Client: The target is a putative gamma-glutamylcyclotransferase, with this sequence: MEPHTVFVYGTLMPGERNAHVAAQGGVFRAAPATLGGFRLLHLAPEGYPGIVRGRPEDRVRGYALTYEASAWAQARPWLDALEGVDEVPPLYTRERVRLTLGTGAECAAWTYVYARLDRLAGPGVRELPGGDWRAVRGRARRGPDER

The starting design is a 69-residue minibinder: NSAEIRVLPIGNDYVVSVAASTGEDYYFIVPKDSSKESFEKLDSILRMFADGEIDGDQLFKDINAFKAQ

Computed backbone of the complex, before any changes:
Amino acid sequence: MEPHTVFVYGTLMPGERNAHVAAQGGVFRAAPATLGGFRLLHLAPEGYPGIVRGRPEDRVRGYALTYEASAWAQARPWLDALEGVDEVPPLYTRERVRLTLGTGAECAAWTYVYARLDRLAGPGVRELPGGDWRAVRGRARRGPDER
Amino acid sequence: NSAEIRVLPIGNDYVVSVAASTGEDYYFIVPKDSSKESFEKLDSILRMFADGEIDGDQLFKDINAFKAQ
């Protein structure tokens, strides 16, 4: 059984600049969630985050976005395109994970894992403390050149 | 007493978010050029949710049905 839930941790989160892209397939329900076993990285100058597998105690904070089946079928291609899943090499890969919801319940979901490992060896990569992209937005560059 | 509805105009669309006291939020897009009948139907669904006549699961179903038409 395939999940109709996607874990988002960056620009697709509610209130972030691409949140509306997730809604192009239909209505989704958003709930706070935590993904264990992954590290959250910031890539400069790209200005967006990525996750990679880490230690079991590592945590990424984000949101579970849940769709009905037909809405998920419409949303997935838009999300895959935004995340460059079909690029060569892929920018991100869509992978199955298990989330912990704010209630403590577990939930199966998709997420997008950063796939260009050579880039991670390059400059401008740093791990975000607390596993929370919003800390970067609150402290990181918010320039007038948002184009 | 348990719902916050926000409407943000972006380009040719409204981005609508509905925050429930349960901690779950609902998000969808409505084109600005939707018919008067569509806006009236949407308003009815949102009012029923805000008044507690339907719960979040029913809101989710009703908005999905609204957008499918």
């Amino acid at each position: 059984m395939e999940p109709h839930t996607v874990f988002v941790y960056g620009t697709l989160m509610p209130g972030e600049r691409n949140a509306h892209v997730a809604a192009q397939g239909g209505v989704f329900r958003a709930a706070p969630a935590t993904l264990g076993g992954f590290r959250l990285l910031h890539l400069a100058p790209e200005g967006y985050p990525g996750i990679v597998r880490g230690r079991p105690e590592d945590r990424v904070r984000g949101y579970a976005l849940t769709y009905e089946a037909s809405a998920w079928a419409q949303a997935r291609p838009w999300l895959d395109a935004l995340e460059g899943v079909d690029e060569v090499p892929p920018l991100y890969t869509r992978e199955r994970v298990r989330l912990t919801l704010g209630t403590g319940a577990e939930c199966a979901a998709w997420t997008y894992v950063y796939a260009r490992l050579d880039r991670l060896a390059g400059p401008g990569v740093r791990e975000l403390p607390g596993g929370d992209w919003r800390a970067v937005r609150g402290r990181a560059r918010r320039g007038p050149d948002e184009r | 007493n348990s719902a916050e509805i926000r409407v943000l105009p972006i380009g040719n669309d409204y981005v609508v978010s509905v925050a429930a006291s349960t901690g779950e939020d609902y998000y969808f897009i409505v084109p600005k050029d939707s018919s008067k009948e569509s806006f009236e139907k949407l308003d009815s669904i949102l009012r029923m949710f805000a008044d507690g006549e339907i719960d979040g699961d029913q809101l989710f179903k009703d908005i999905n049905a609204f957008k499918a038409q």

Where do they meet?

Consultant: Every structure and outcome here reflects a computed view of the interface, with no laboratory measurement behind it. The binder's third strand pairs with a target strand through backbone hydrogen bonds to target F28 and A30, while its side chains reach the target's P14 loop and the helix bearing A23 and Q24. The binder's second helix lies over target V27, R29, Y67 and E68. Each round compares a variant with the best design so far.

Client: Round one changes Y to M at position 27, in the binder's third strand. What happens?

Consultant: This variant is predicted to bind far more tightly, and the edit is carried forward. Tyrosine touches target P14, F28 and A30. Methionine keeps the contact and backbone hydrogen bond with F28 but turns toward target A19 and A23, while binder V15 meets target H20. A flexible, nonpolar chain probably fits better against those helical alanines.

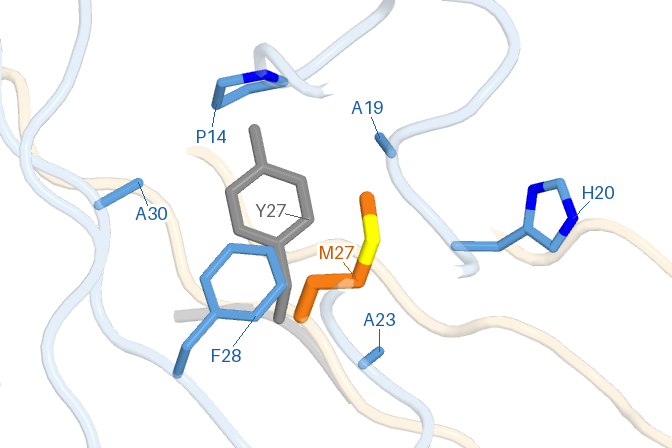
Y to M at position 27, with the old side chain gray, the new one orange, and target P14, A19, H20, A23, F28 and A30 blue. The close-ups each come from a single predicted structure, whose polar contacts are dashed; the description keeps to bonds found in a majority of the models.

Client: What about its neighbor, F to G at position 28?

Consultant: That is expected to reduce affinity sharply, so phenylalanine stays. The ring rests against target V27, whereas the glycine variant cannot be placed reliably on the target. Glycine removes the side chain and frees the backbone, which may destabilize the pairing strand.

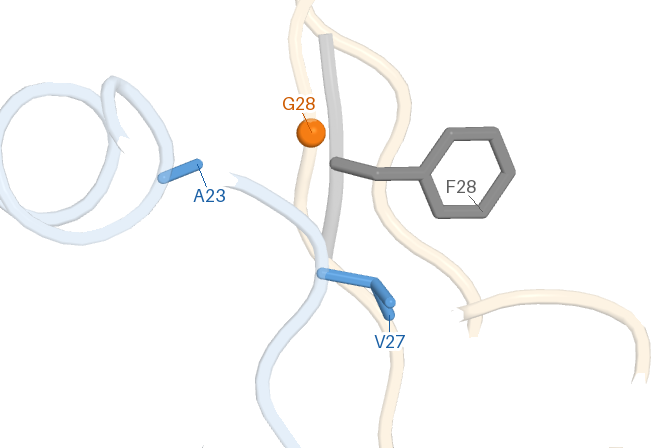
F to G at position 28, overlaid on the earlier design's pose beside target A23 and V27.

Client: And N to L at position 64, in the second helix?

Consultant: The design is predicted to bind much worse, and the edit is dropped. Both side chains touch target V27 and E68, though binder M27 loses target A23. A polar amide may suit the charged E68 better than leucine does, but the local contacts leave so large an effect unexplained.

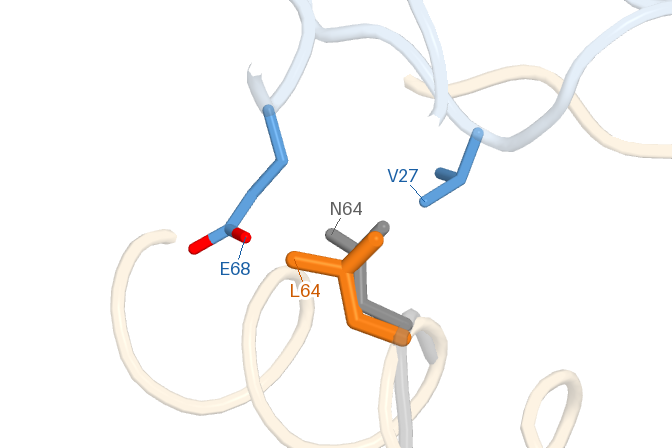
N to L at position 64, with target V27 and E68.

Client: How does E to R at position 24, in the third strand, fare?

Consultant: It is predicted to bind far more weakly, so glutamate remains. Binder E24 lies against target R29, and with arginine no dependable binding arrangement emerges. Repulsion between the neighboring positive charges is a plausible cause.

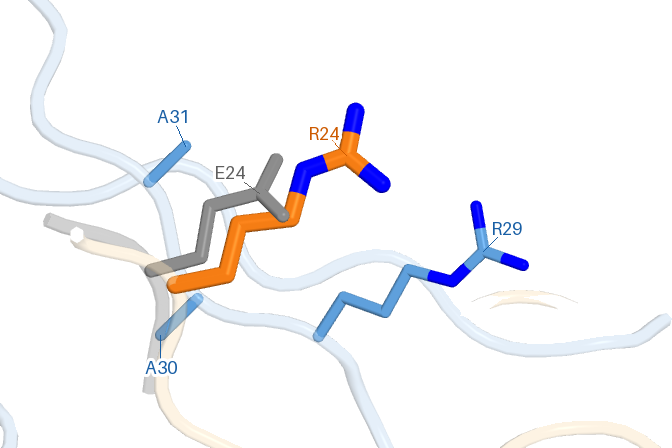
E to R at position 24, near target R29, A30 and A31.

Client: On the same strand, what does D to H at position 25 do?

Consultant: It is expected to enhance affinity greatly, and H25 joins M27 in the best design so far. Aspartate offers only a backbone hydrogen bond to target A30. Histidine preserves that bond and also settles against target P14 and Y63. Its ring likely complements those proline and tyrosine surfaces better than a small charged group can.

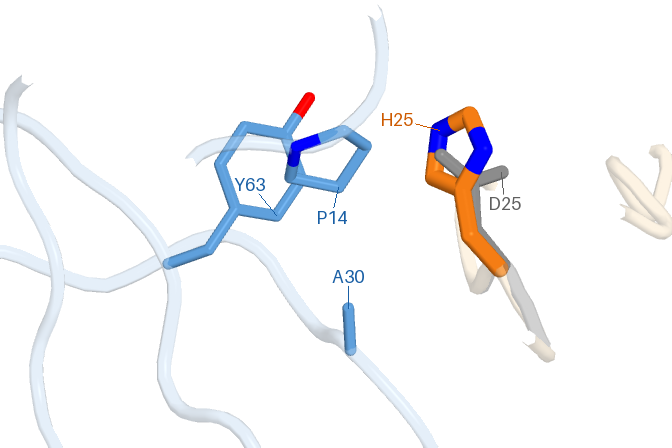
D to H at position 25, with target P14, A30 and Y63.

Client: In the second helix, what comes of F to V at position 60?

Consultant: Valine is predicted to make the design bind much more weakly, and it is set aside. Phenylalanine spans target V27, F28, R29 and Y67, while valine reaches only V27 and E68. Binder N64 trades its packing for a hydrogen bond to target E68, and binder M27 loses target A23. Valine seems too small to cover this patch.

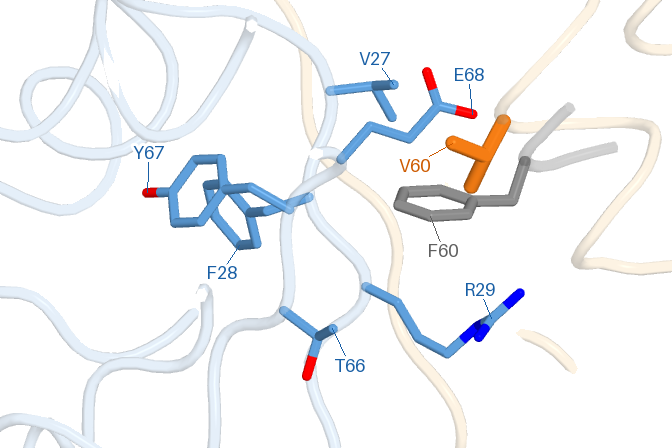
F to V at position 60, among target V27, F28, R29, Y67 and E68.

Client: Suppose we take M to Y at position 27, now with histidine at 25?

Consultant: This version is predicted to bind far worse, so methionine is retained. Tyrosine keeps target A19 and F28, adds P14 and hydrogen bonds to the G15 backbone, but gives up A23. The added contacts apparently cannot make up for methionine's fit against the target helix.

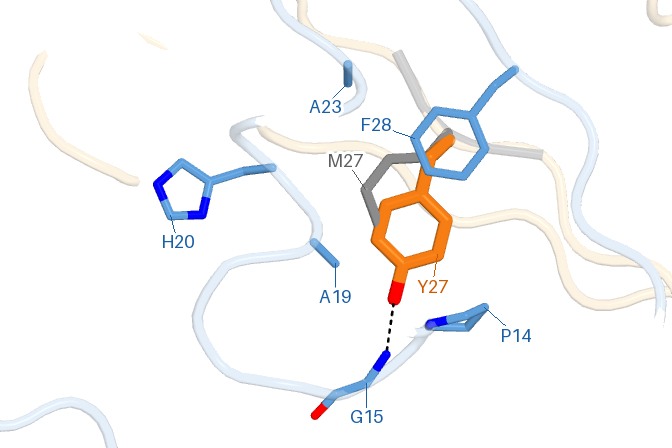
M to Y at position 27, with target P14, G15, A19, A23 and F28.

Client: What about G to E at position 23, in the third strand?

Consultant: The edit is expected to reduce affinity substantially and is not kept. Glycine only grazes target A30 and P32, while glutamate makes fuller contact with P32. That contact does not explain the loss. Perhaps the strand needs glycine's small size or backbone freedom here.

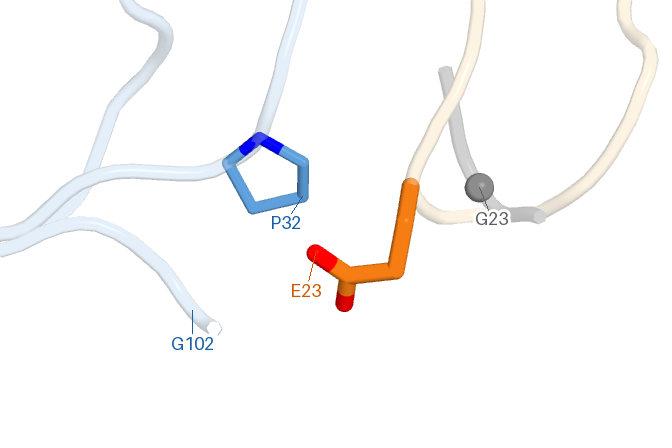
G to E at position 23, with target P32 and G102.

Client: And E to S at position 24?

Consultant: With serine, the design is predicted to bind much more weakly, so glutamate stays. In the best design so far, binder E24 rests on target A31, whereas serine just brushes A30. Serine lacks both reach and negative charge, and the charge may matter with target R29 nearby.

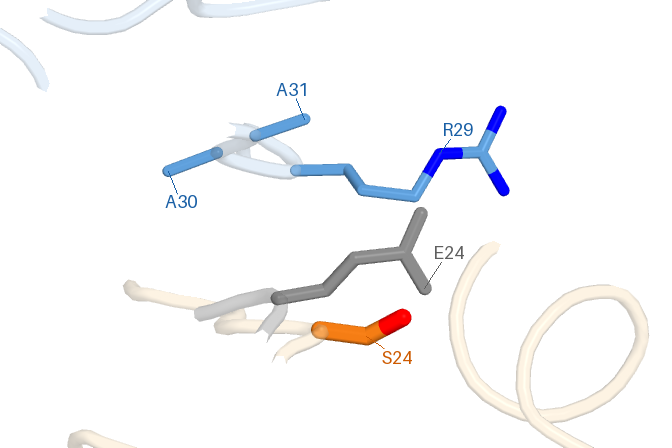
E to S at position 24, beside target R29, A30 and A31.

Client: How does the round with F to L at position 28 go?

Consultant: The variant is predicted to bind better, and leucine is carried forward. It only skims target A23 and V27, where phenylalanine sits firmly on V27, but binder K67 now reaches that valine. The benefit may be indirect, with a smaller hydrophobic side chain supporting the strand while letting the second helix settle.

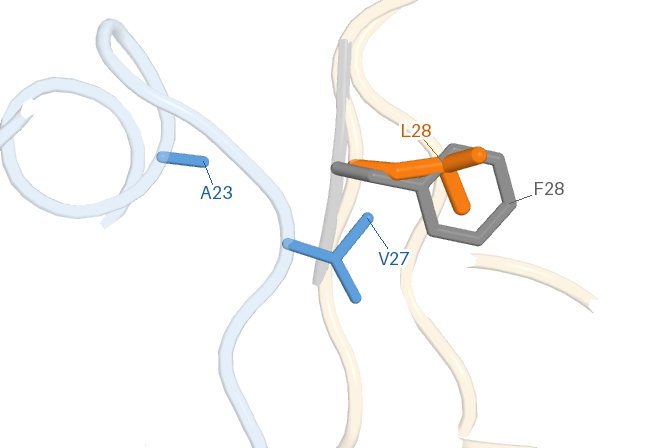
F to L at position 28, with target A23 and V27.

Client: With that leucine present, what does E to R at position 24 give?

Consultant: Again it is expected to reduce affinity severely, and it is discarded. Glutamate's contact with target A31 gives way to a complex with no trustworthy arrangement. The same result in both backgrounds supports the idea that positive charge is unwelcome near target R29.

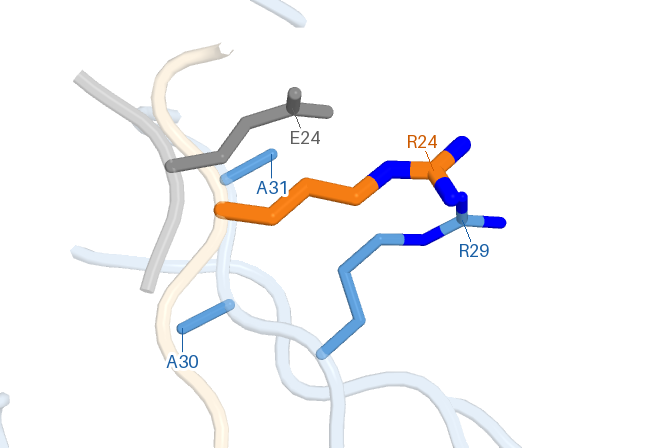
E to R at position 24, overlaid on the earlier design's pose near target R29, A30 and A31.

Client: What about F to I at position 60?

Consultant: The design is predicted to bind far worse, so phenylalanine remains. Like valine, isoleucine touches target V27 and E68 but loses F28, R29 and Y67. Binder N64 and K67 also come off target V27. New contacts from binder E24 and L28, and a hydrogen bond from N64, apparently do not replace the broad ring.

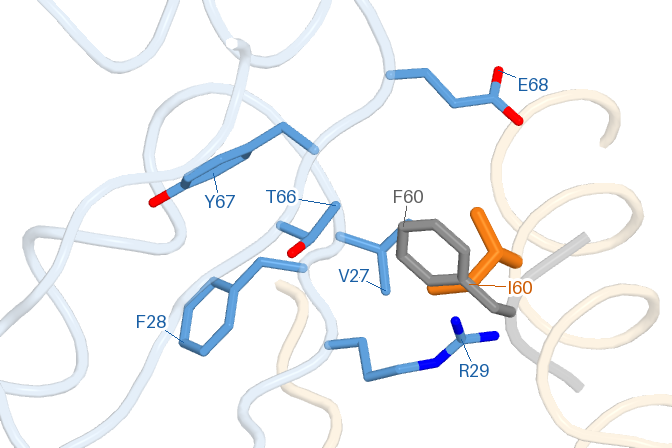
F to I at position 60, among target V27, F28, R29, Y67 and E68.

Client: A helical turn along, how does I to L at position 63 compare?

Consultant: Predicted affinity is about the same, and isoleucine stays. Either side chain contacts target V27, suggesting that this spot accepts similar hydrophobic bulk with different branching.

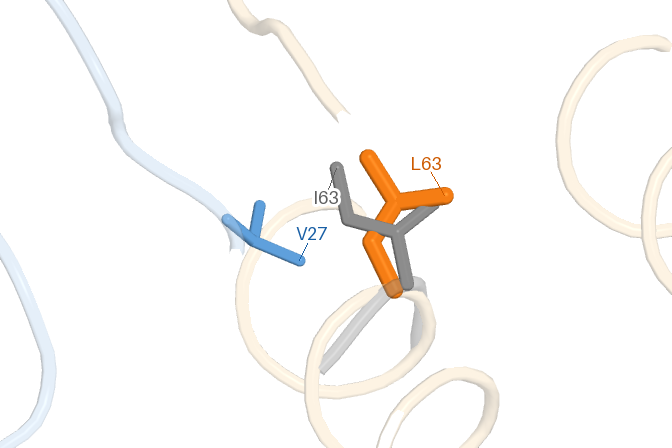
I to L at position 63, with target V27.

Client: And F to Q at position 60?

Consultant: Glutamine is expected to reduce affinity markedly and is not adopted. It touches target V27 and hydrogen bonds to R29 and the T66 backbone, but lacks the ring's contacts with F28 and Y67. Despite some gains elsewhere, binder H25 leaves target P14 and Y63, and binder E24 leaves target A31. Polar bonds seem a poor exchange for aromatic packing here.

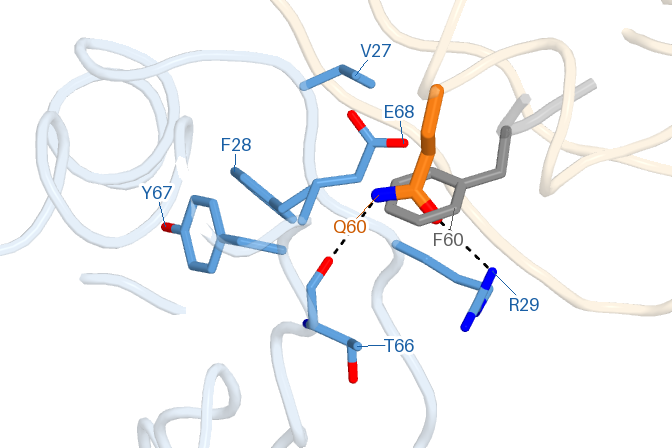
F to Q at position 60, with target V27, F28, R29, T66 and Y67.

Client: What happens with F to S at position 60?

Consultant: This variant is predicted to bind far more weakly, leaving the best design so far unchanged. With serine in place of the ring that bridges the target's strand and Y67 loop, the binder has no convincing placement. A small polar group presumably leaves that surface uncovered.

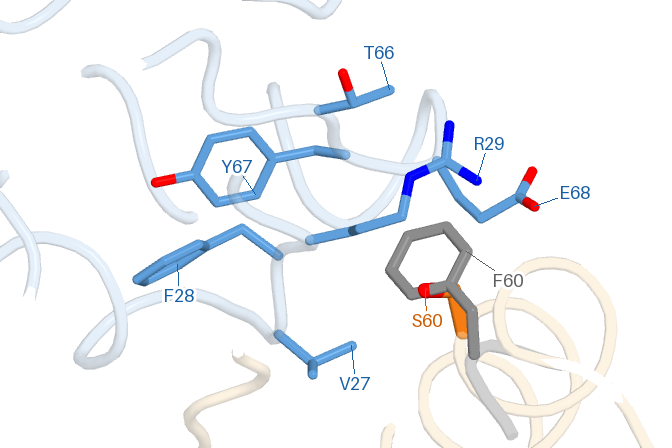
F to S at position 60, near target V27, F28, R29 and Y67.

Client: How about D to P at position 57, also in the second helix?

Consultant: Expected affinity is essentially unchanged, and aspartate is kept. Its salt bridge to target R29 disappears, and proline makes no lasting target contact. The bridge may therefore contribute little. Proline often disrupts helices, and the contacts do not show why it is tolerated here.

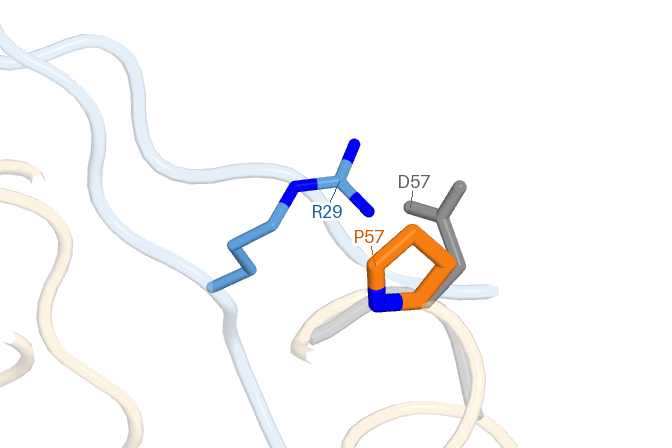
D to P at position 57, with target R29.

Client: And E to D at position 24?

Consultant: The design is predicted to bind about as well, so glutamate stays. Aspartate exchanges the firm contact on target A31 for glancing ones along R29 to P32. Serine also makes little contact yet fares much worse, which suggests that negative charge matters more than packing at this position.

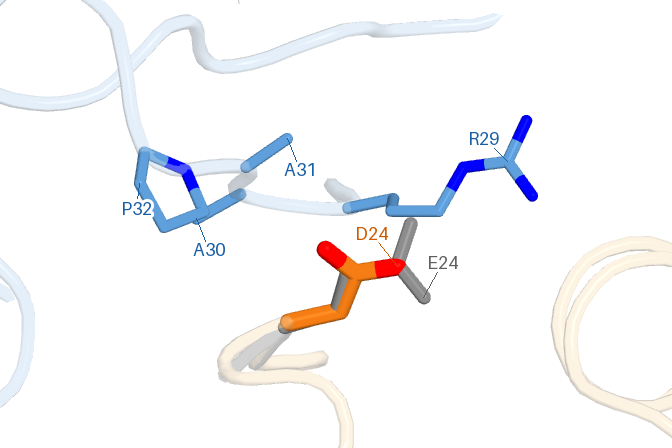
E to D at position 24, beside target R29, A30, A31 and P32.

Client: Which design ranks highest overall?

Consultant: It combines D to H at position 25, Y to M at position 27 and F to L at position 28. Its interface is modelled with confidence, and it is predicted to bind far more tightly than the start. Its sequence is: NSAEIRVLPIGNDYVVSVAASTGEHYMLIVPKDSSKESFEKLDSILRMFADGEIDGDQLFKDINAFKAQ

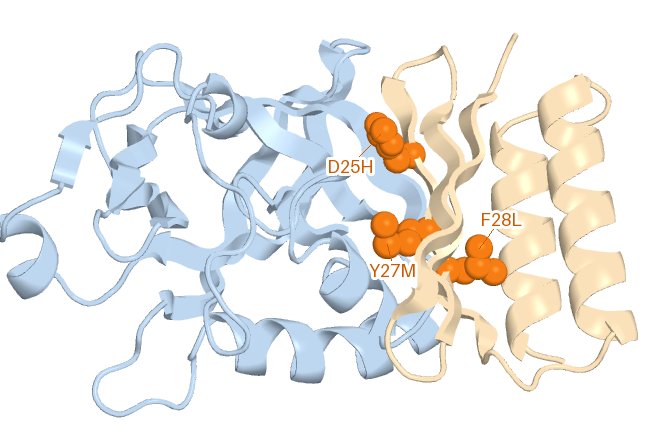
The whole final complex, with the target pale blue, the binder pale orange and the side chains that differ from the start as orange spheres.

Client: So what does this target want from a binder?

Consultant: The predictions favor a strand that pairs with the backbone of target F28 and A30. Along it, they prefer an acidic residue at binder position 24, histidine at 25 against target P14 and Y63, and flexible, nonpolar methionine at 27 against target A19 and A23. A moderate hydrophobic side chain, leucine, suits position 28. On the binder's helix, they favor aromatic phenylalanine at 60 across target V27, F28, R29 and Y67, isoleucine or leucine at 63, and polar asparagine at 64. The salt bridge from position 57 appears optional.

The choices to avoid, on these predictions, are glutamate in place of glycine at binder position 23, arginine or serine at 24, tyrosine at 27, glycine at 28, leucine at 64, and smaller aliphatic or polar side chains at 60.